# Minibinder design against the transcriptional repressor DicA

Target sequence: MDNINSRIKQLRKELKMSQEEFGKRLNISKSGVCDIESGRRNVQESHIIMIKNNIKEKNINENWLRSGEGNMFKENPLGTLLAEISFGDDEFIKDFIEVYMSLDDCSKKALQEIMNKMHEKSRLREGD

Starting binder sequence: SFYRIRDALEEAIKANDLAEIRRIVQENAKILLSPENRLSVTFLLLMGIDEGYDDAVAEAARALREEYEAQ

The predicted pose of the binder on its target:
């Protein structure tokens, strides 16, 4: 029967994770994952929250996880951005997008600060 | 000016107001598509992705592409 427990198993397999690896992301044991996937243990809200917060490799669709509606993963907004805003075959913009999205949070925040300061400097130069 | 337009677009993205996003892009396409502004616009959309405004960012990107092709 297709239910949230079976969808969690499907998600784990699609992510190519062992039950042990998946459990580490959810802060539960390998046997805890096994119990959930078999239906012996109910899925709790904390499990869904941990999946969303700790499994960032893919854009997991919470509505699919909870109810089965839609696709397992949401469309990748990076892919949409690359397809739509790279007009004129602008390799610099494509590269910038890809590099930015590969950075860790600390590096992204540093870059955000640089870009904000550049924005402010350009605004002052234009007389706004 | 670009900076007022950028701020308005940012507010529309944060509000997930898809119609307002399209209006701003359509009315200001020349400025938003100008080569000197491309990095700033791209970065605005990347920040929107990081903050979880996926639908709004996708709409803005599509709107910009459509205006570029119409130019």
């Amino acid at each position: 029967m297709d239910n949230i427990n079976s969808r969690i198993k499907q998600l784990r397999k699609e992510l190519k994770m062992s039950q042990e690896e998946f459990g580490k992301r959810l802060n539960i044991s390998k046997s805890g994952v096994c119990d959930i996937e078999s239906g012996r243990r109910n899925v709790q809200e904390s499990h869904i929250i941990m999946i969303k917060n700790n499994i960032k490799e893919k854009n997991i669709n919470e509505n699919w996880l909870r109810s089965g509606e839609g696709n397992m993963f949401k469309e990748n907004p990076l892919g949409t951005l690359l397809a739509e805003i790279s007009f004129g075959d602008d390799e610099f913009i494509k590269d910038f997008i890809e590099v930015y999205m590969s950075l860790d949070d600390c590096s992204k925040k540093a870059l955000q600060e640089i870009m904000n300061k550049m924005h402010e400097k350009s605004r002052l130069r234009e007389g706004d | 000016s670009f900076y007022r337009i950028r701020d308005a677009l940012e507010e529309a993205i944060k509000a997930n107001d898809l119609a307002e996003i399209r209006r701003i892009v359509q009315e200001n396409a020349k400025i938003l598509l100008s080569p000197e502004n491309r990095l700033s616009v791209t970065f605005l959309l990347l920040m929107g992705i990081d903050e979880g405004y996926d639908d709004a960012v996708a709409e803005a990107a599509r709107a910009l592409r459509e205006e570029y092709e119409a130019q």

All structures and effects on binding described here are computed, not measured.

## 1. L45R/R62M/R65E

L45R/R62M/R65E is predicted to destabilize the complex greatly relative to the starting design, which remains the parent (the best design so far). In the parent, binder L45 rests on target L81, while binder R62 and R65 lie against target E84. The mutant cannot be placed reliably, but a charge beside leucine and the loss of arginines beside glutamate are plausible liabilities.

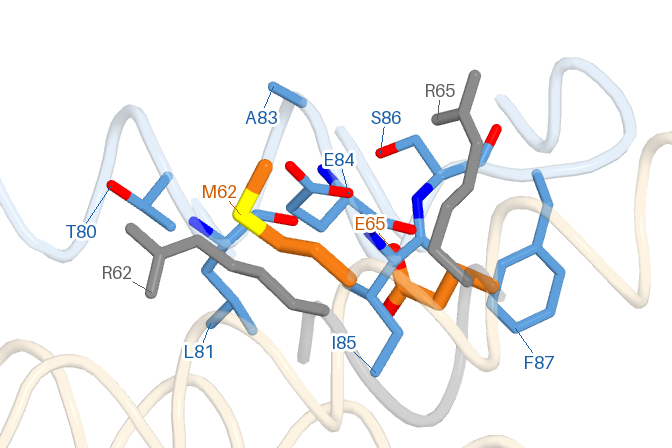
R65E and R62M, overlaid on the parent's pose near target A83, E84 and F87, with old side chains gray, new ones orange and target residues blue. Here and below, any dashes link polar atoms that lie close in one sampled model; the text follows the consensus of the predictions, so the two can differ.

## 2. Y3R/Y68F

Y3R/Y68F leaves predicted stability essentially unchanged and is not kept. Binder Y3 lies along target H119, S122, R123 and E126; arginine gives up this packing and brings a like charge near R123. Binder F68 retains the contact with target F87. The contacts do not explain why the loss at position 3 is tolerated.

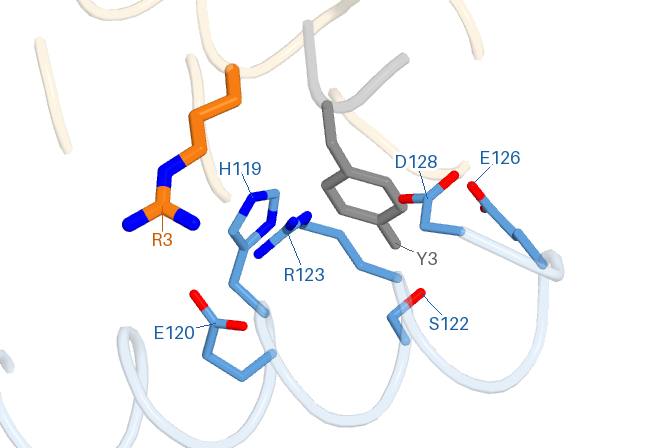
Y3R beside target H119, S122, R123 and E126.

## 3. R38H/F43M

R38H/F43M is predicted to stabilize the complex and becomes the parent. In binder helix 3, H38 still meets target F87 and I93, trading a salt bridge to D90 and a hydrogen bond to the I85 backbone for a hydrogen bond to D90. Binder M43 keeps target F96, Y100, Q112 and M115 but loses L111. Binder V41 and T42 now reach target F87 and I93, suggesting that the smaller side chains let the helix settle differently.

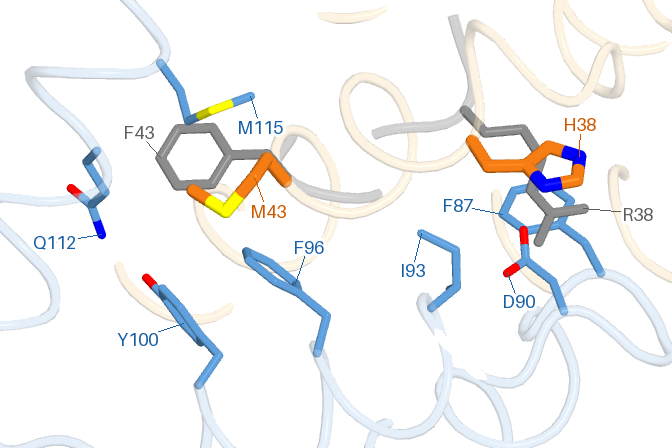
F43M and R38H among target F87, D90, I93, F96, Y100 and M115.

## 4. D7N/L39Y/M43F

For D7N/L39Y/M43F, strong destabilization is predicted, so the parent stands. Binder N7 loses the aspartate's hydrogen bond to target H119, and binder Y39 leaves target F96 and M115 for F92. Binder H38 also loses its bond to target D90. Since the starting design accommodates F43, the bulky tyrosine is a reasonable suspect.

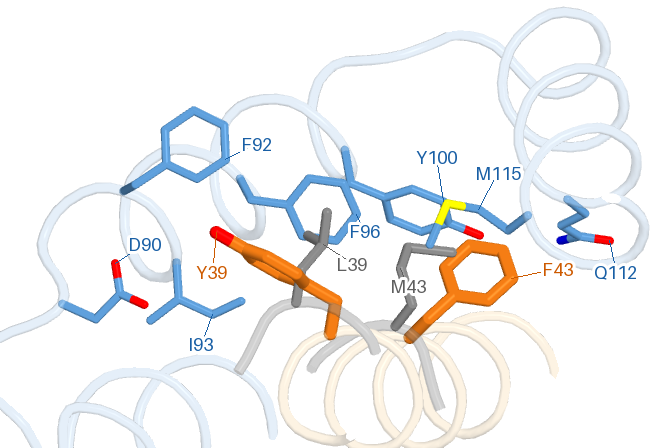
M43F and L39Y with target F92, I93, F96, Y100 and M115.

## 5. D7G/M43I/L46A

D7G/M43I/L46A is predicted to destabilize the complex and is dropped. Binder G7 cannot keep the side-chain bond to target H119, binder I43 loses target Y100 and Q112, and binder A46 no longer reaches target F96 or I97. The binder shifts, probably because shorter side chains fill this hydrophobic surface poorly.

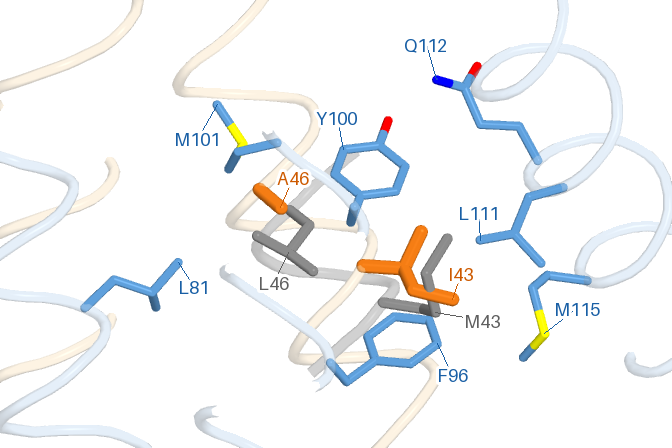
M43I and L46A facing target F96, Y100, Q112 and M115.

## 6. L33S/D50E

With L33S/D50E, the modelled complex is about as stable as before, and the parent is retained. Binder S33, in helix 2, only grazes target F87. Binder E50 loses hydrogen bonds to target Y100 and Q112 but preserves the salt bridge to K108, suggesting that charge matters more here than exact geometry.

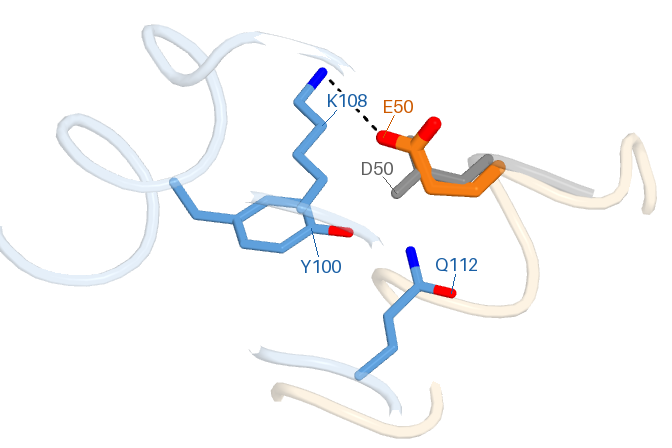
D50E near target Y100, K108 and Q112.

## 7. L33I/L46T

L33I/L46T is rejected, as it is predicted to destabilize the complex severely. Binder I33 makes little contact with target F87. Binder T46 exchanges target F96 and I97 for M101, and the binder moves. Given that position 33 tolerates serine, the short, polar threonine on a hydrophobic patch is the likelier cause.

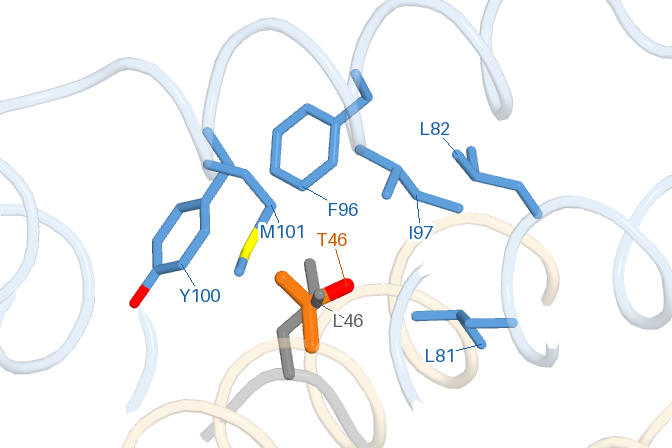
L46T with target F96, I97, Y100 and M101.

## 8. Y3M/A61L/Y68I

Y3M/A61L/Y68I is predicted to stabilize the complex, and all three changes are carried forward. In binder helix 4, A61 scarcely reaches target I85, whereas leucine sits against L81, L82 and I85, plausibly filling a hydrophobic gap. Binder I68 gains target F87. In helix 1, binder M3 gives up a hydrogen bond to target S122 but extends its packing to E126.

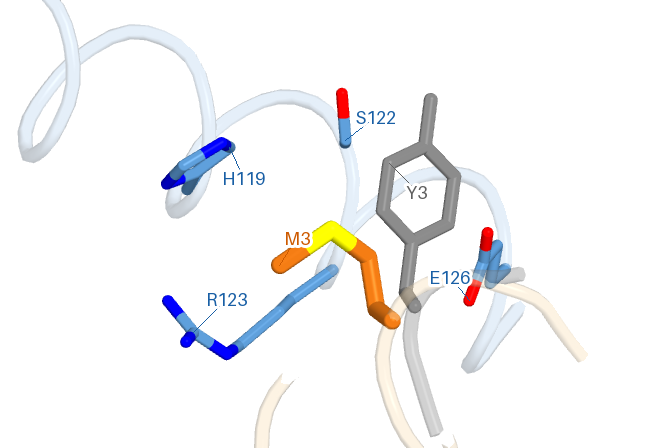
Y3M alongside target H119, S122, R123 and E126.

## 9. R4E/L45M/D50S

The prediction for R4E/L45M/D50S is a less stable complex, leaving the parent in place. Binder position 4 is peripheral, and M45 still touches target L82. Binder S50 gains a hydrogen bond to target Q112 but loses both the Y100 bond and the K108 salt bridge. The contrast with D50E points to the missing negative charge, although binder L46 also loses target F96 and I97.

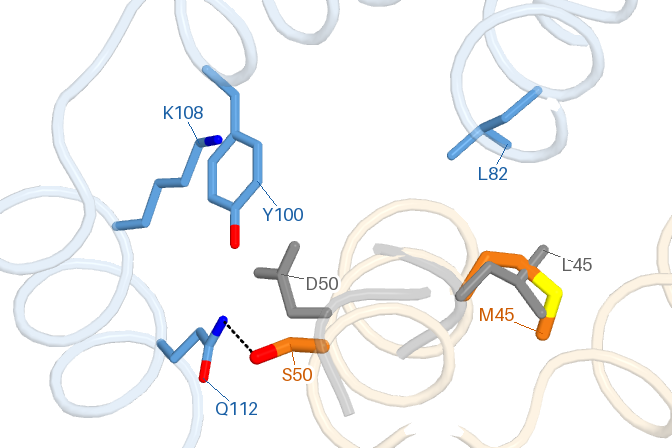
D50S and L45M near target L82, Y100, K108 and Q112.

## 10. M3Y/H38R/L61A

M3Y/H38R/L61A, which restores three starting residues, is predicted to destabilize the complex and is set aside. Binder Y3 loses target S122 and E126, binder A61 loses target L82, and binder R38 returns to a salt bridge with target D90. This supports the earlier changes as a group without separating their contributions.

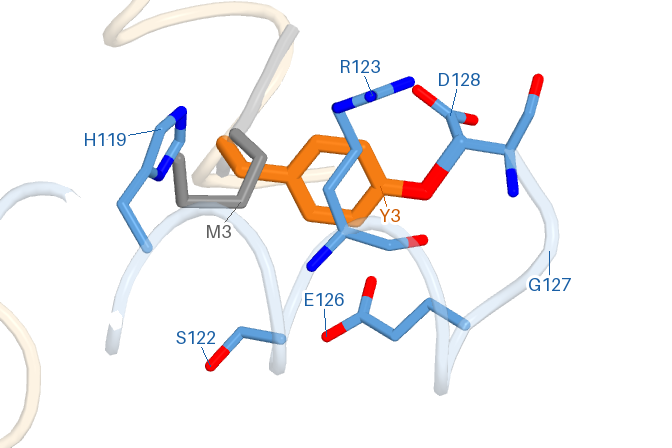
M3Y beside target H119, S122, R123 and E126.

## 11. L33I/H38K/V57Y

L33I/H38K/V57Y brings a large predicted destabilization and is not adopted. Binder K38 pairs with target D90, but neither K38 nor I33 holds target F87. Binder Y57 meets target L81 instead of L78. A complementary charge at position 38 appears insufficient, perhaps because lysine lacks histidine's flat packing surface.

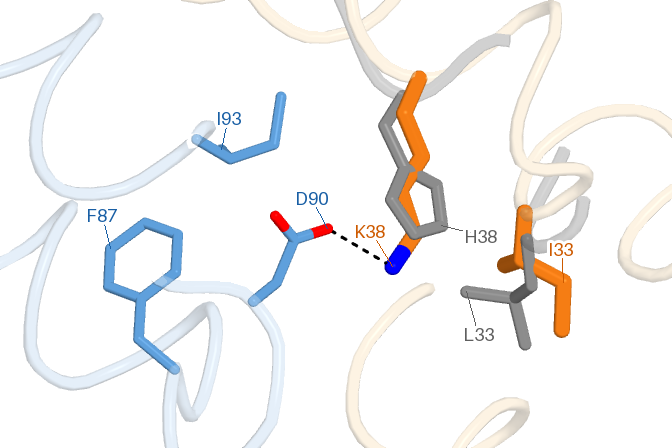
H38K and L33I with target F87, D90 and I93.

## 12. S1G/H38N/M47F

S1G/H38N/M47F is predicted to destabilize the complex markedly, and the parent stays. Binder G1 loses the serine's hydrogen bond to target E126, while binder N38 keeps target F87 and I93 but loses D90. Binder F47 adds contact with target M115, which apparently does not offset the lost polar interactions.

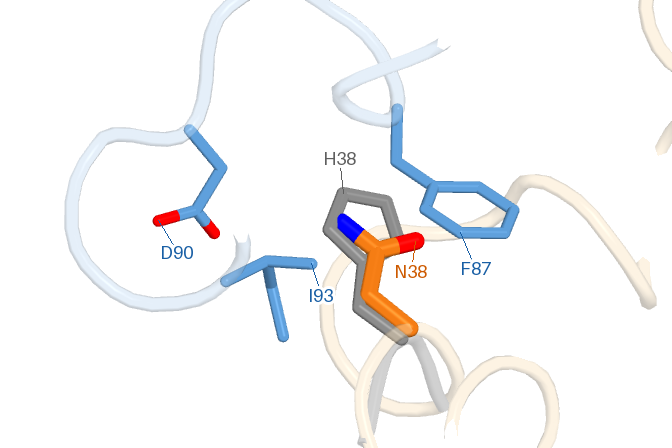
H38N facing target F87, D90 and I93.

## 13. H38Y/R65I

With H38Y/R65I, the complex is predicted to be far less stable, and neither change is kept. Binder Y38, like asparagine, touches target F87 and I93 without engaging D90, so a ring alone seems inadequate. Binder I65 adds target L81, but nearby binder I68 loses target F87.

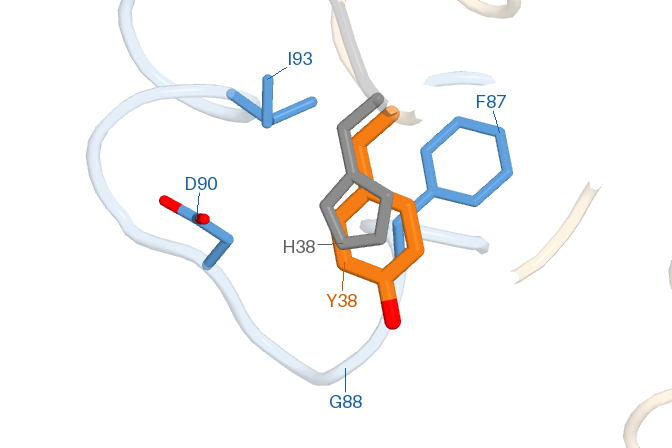
H38Y among target F87, G88, D90 and I93.

## 14. R6L/L32W/M47Q

R6L/L32W/M47Q is predicted to stabilize the complex, making this mutant the parent. Binder L6 keeps the packing against target H119 while removing a positive charge near R123. Binder W32 remains marginal to target F87, and binder Q47 still meets target Q112. Relief of repulsion is a plausible explanation, though new contacts from binder M43, D54 and L64 to target L111, N76 and I85, respectively, may contribute.

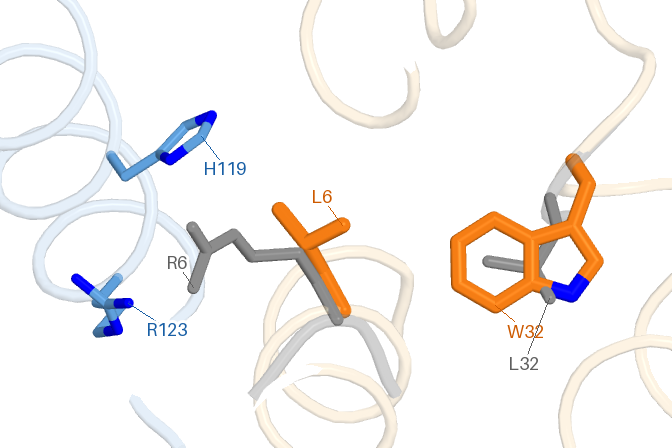
R6L and L32W, with target H119 and R123.

## 15. F2M/Q47M/R65K

F2M/Q47M/R65K destabilizes the complex in the prediction and is discarded. Binder position 2 still only brushes target E126, while positions 47 and 65 keep target Q112 and I85. These contacts offer no explanation. The cost may be indirect, since binder M3 loses a backbone hydrogen bond to target E126 and binder L64 loses target I85.

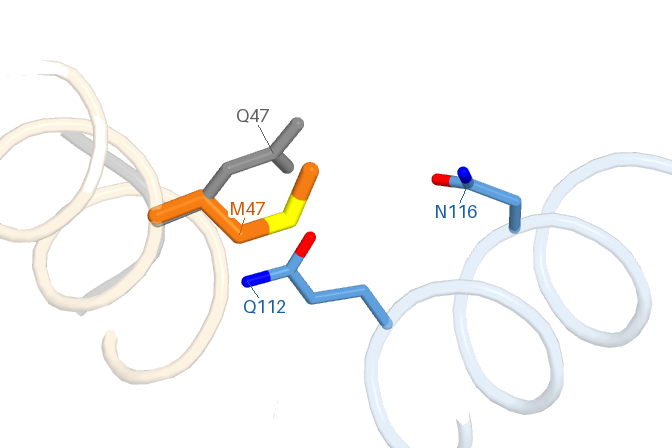
Q47M near target Q112 and N116.

## 16. V57F/L64Y

V57F/L64Y is predicted to destabilize the complex greatly and is not retained. In the parent's helix 4, V57 sits against target L78, and L64 against target I85 and F87. No reliable binding arrangement emerges for the mutant, so crowding by the larger aromatic rings is only an inference.

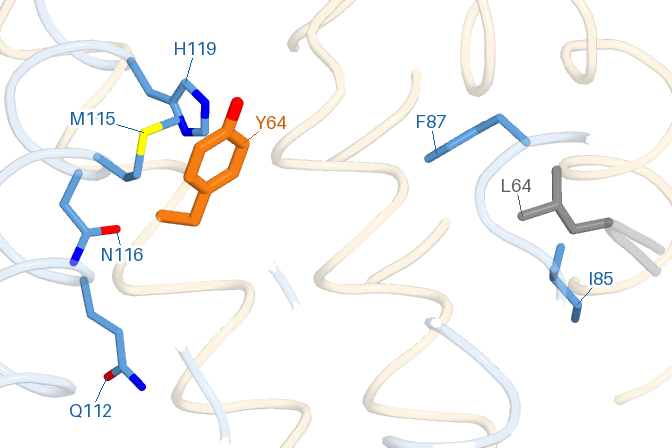
L64Y overlaid on the parent's pose, with target residues including I85 and F87.

## 17. M3Q/D54L/L61Q

For M3Q/D54L/L61Q, a large loss of stability is predicted, and the parent is kept. The mutant's placement is too uncertain to assign contacts. Polar glutamines replace binder M3, which lines the target helix from H119 to E126, and binder L61, which covers target L81, L82 and I85. Leucine also cannot reproduce the hydrogen bond from binder D54 to target N76. Any of these could contribute.

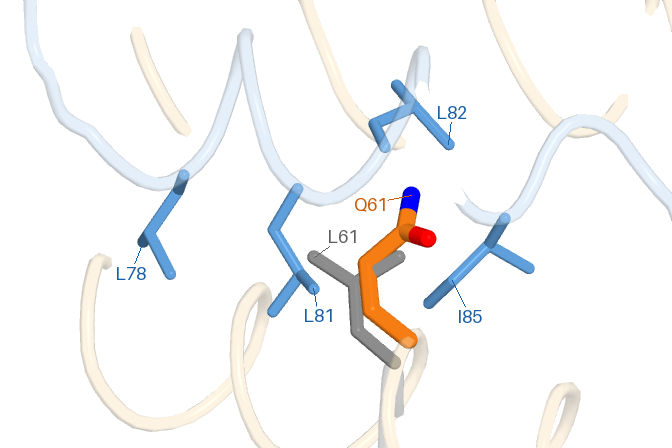
L61Q overlaid on the parent's pose near target L78, L81, L82 and I85.

## The resulting design and what DicA favors

Mutant 14 is the best design overall. It carries Y3M/R6L/L32W/R38H/F43M/M47Q/A61L/Y68I and is predicted to form a far more stable complex than the starting design, with a confidently modelled interface.

Final binder sequence: SFMRILDALEEAIKANDLAEIRRIVQENAKIWLSPENHLSVTMLLLQGIDEGYDDAVAEALRALREEIEAQ

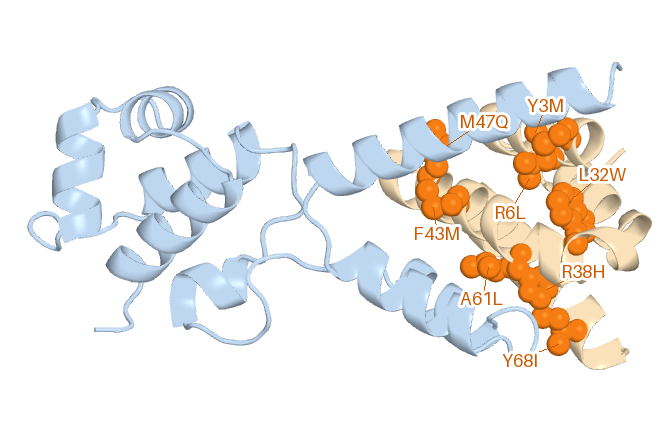
The final complex, with the target pale blue, the binder pale orange and side chains that differ from the start as orange spheres.

Because every mutant combines changes, preferences at single positions are inferences. The predictions favor a hydrophobic center on binder helix 3, with L39, M43 and L46 covering target F96, I97, Y100 and M115. Polar anchors flank it: histidine at binder position 38, which both touches target F87 and hydrogen bonds to D90, and an acidic residue at position 50 opposite target K108. On binder helix 4, aliphatic side chains at 57, 61, 64 and 68 suit the target strip from L78 to F87. On helix 1, methionine at 3 and leucine at 6 suit the surface around target H119 and R123.

The predictions disfavor designs that replace binder H38, shorten L46, remove the charge at 50, put charged or polar residues at 45 or 61, or introduce aromatic rings at 39, 57 or 64.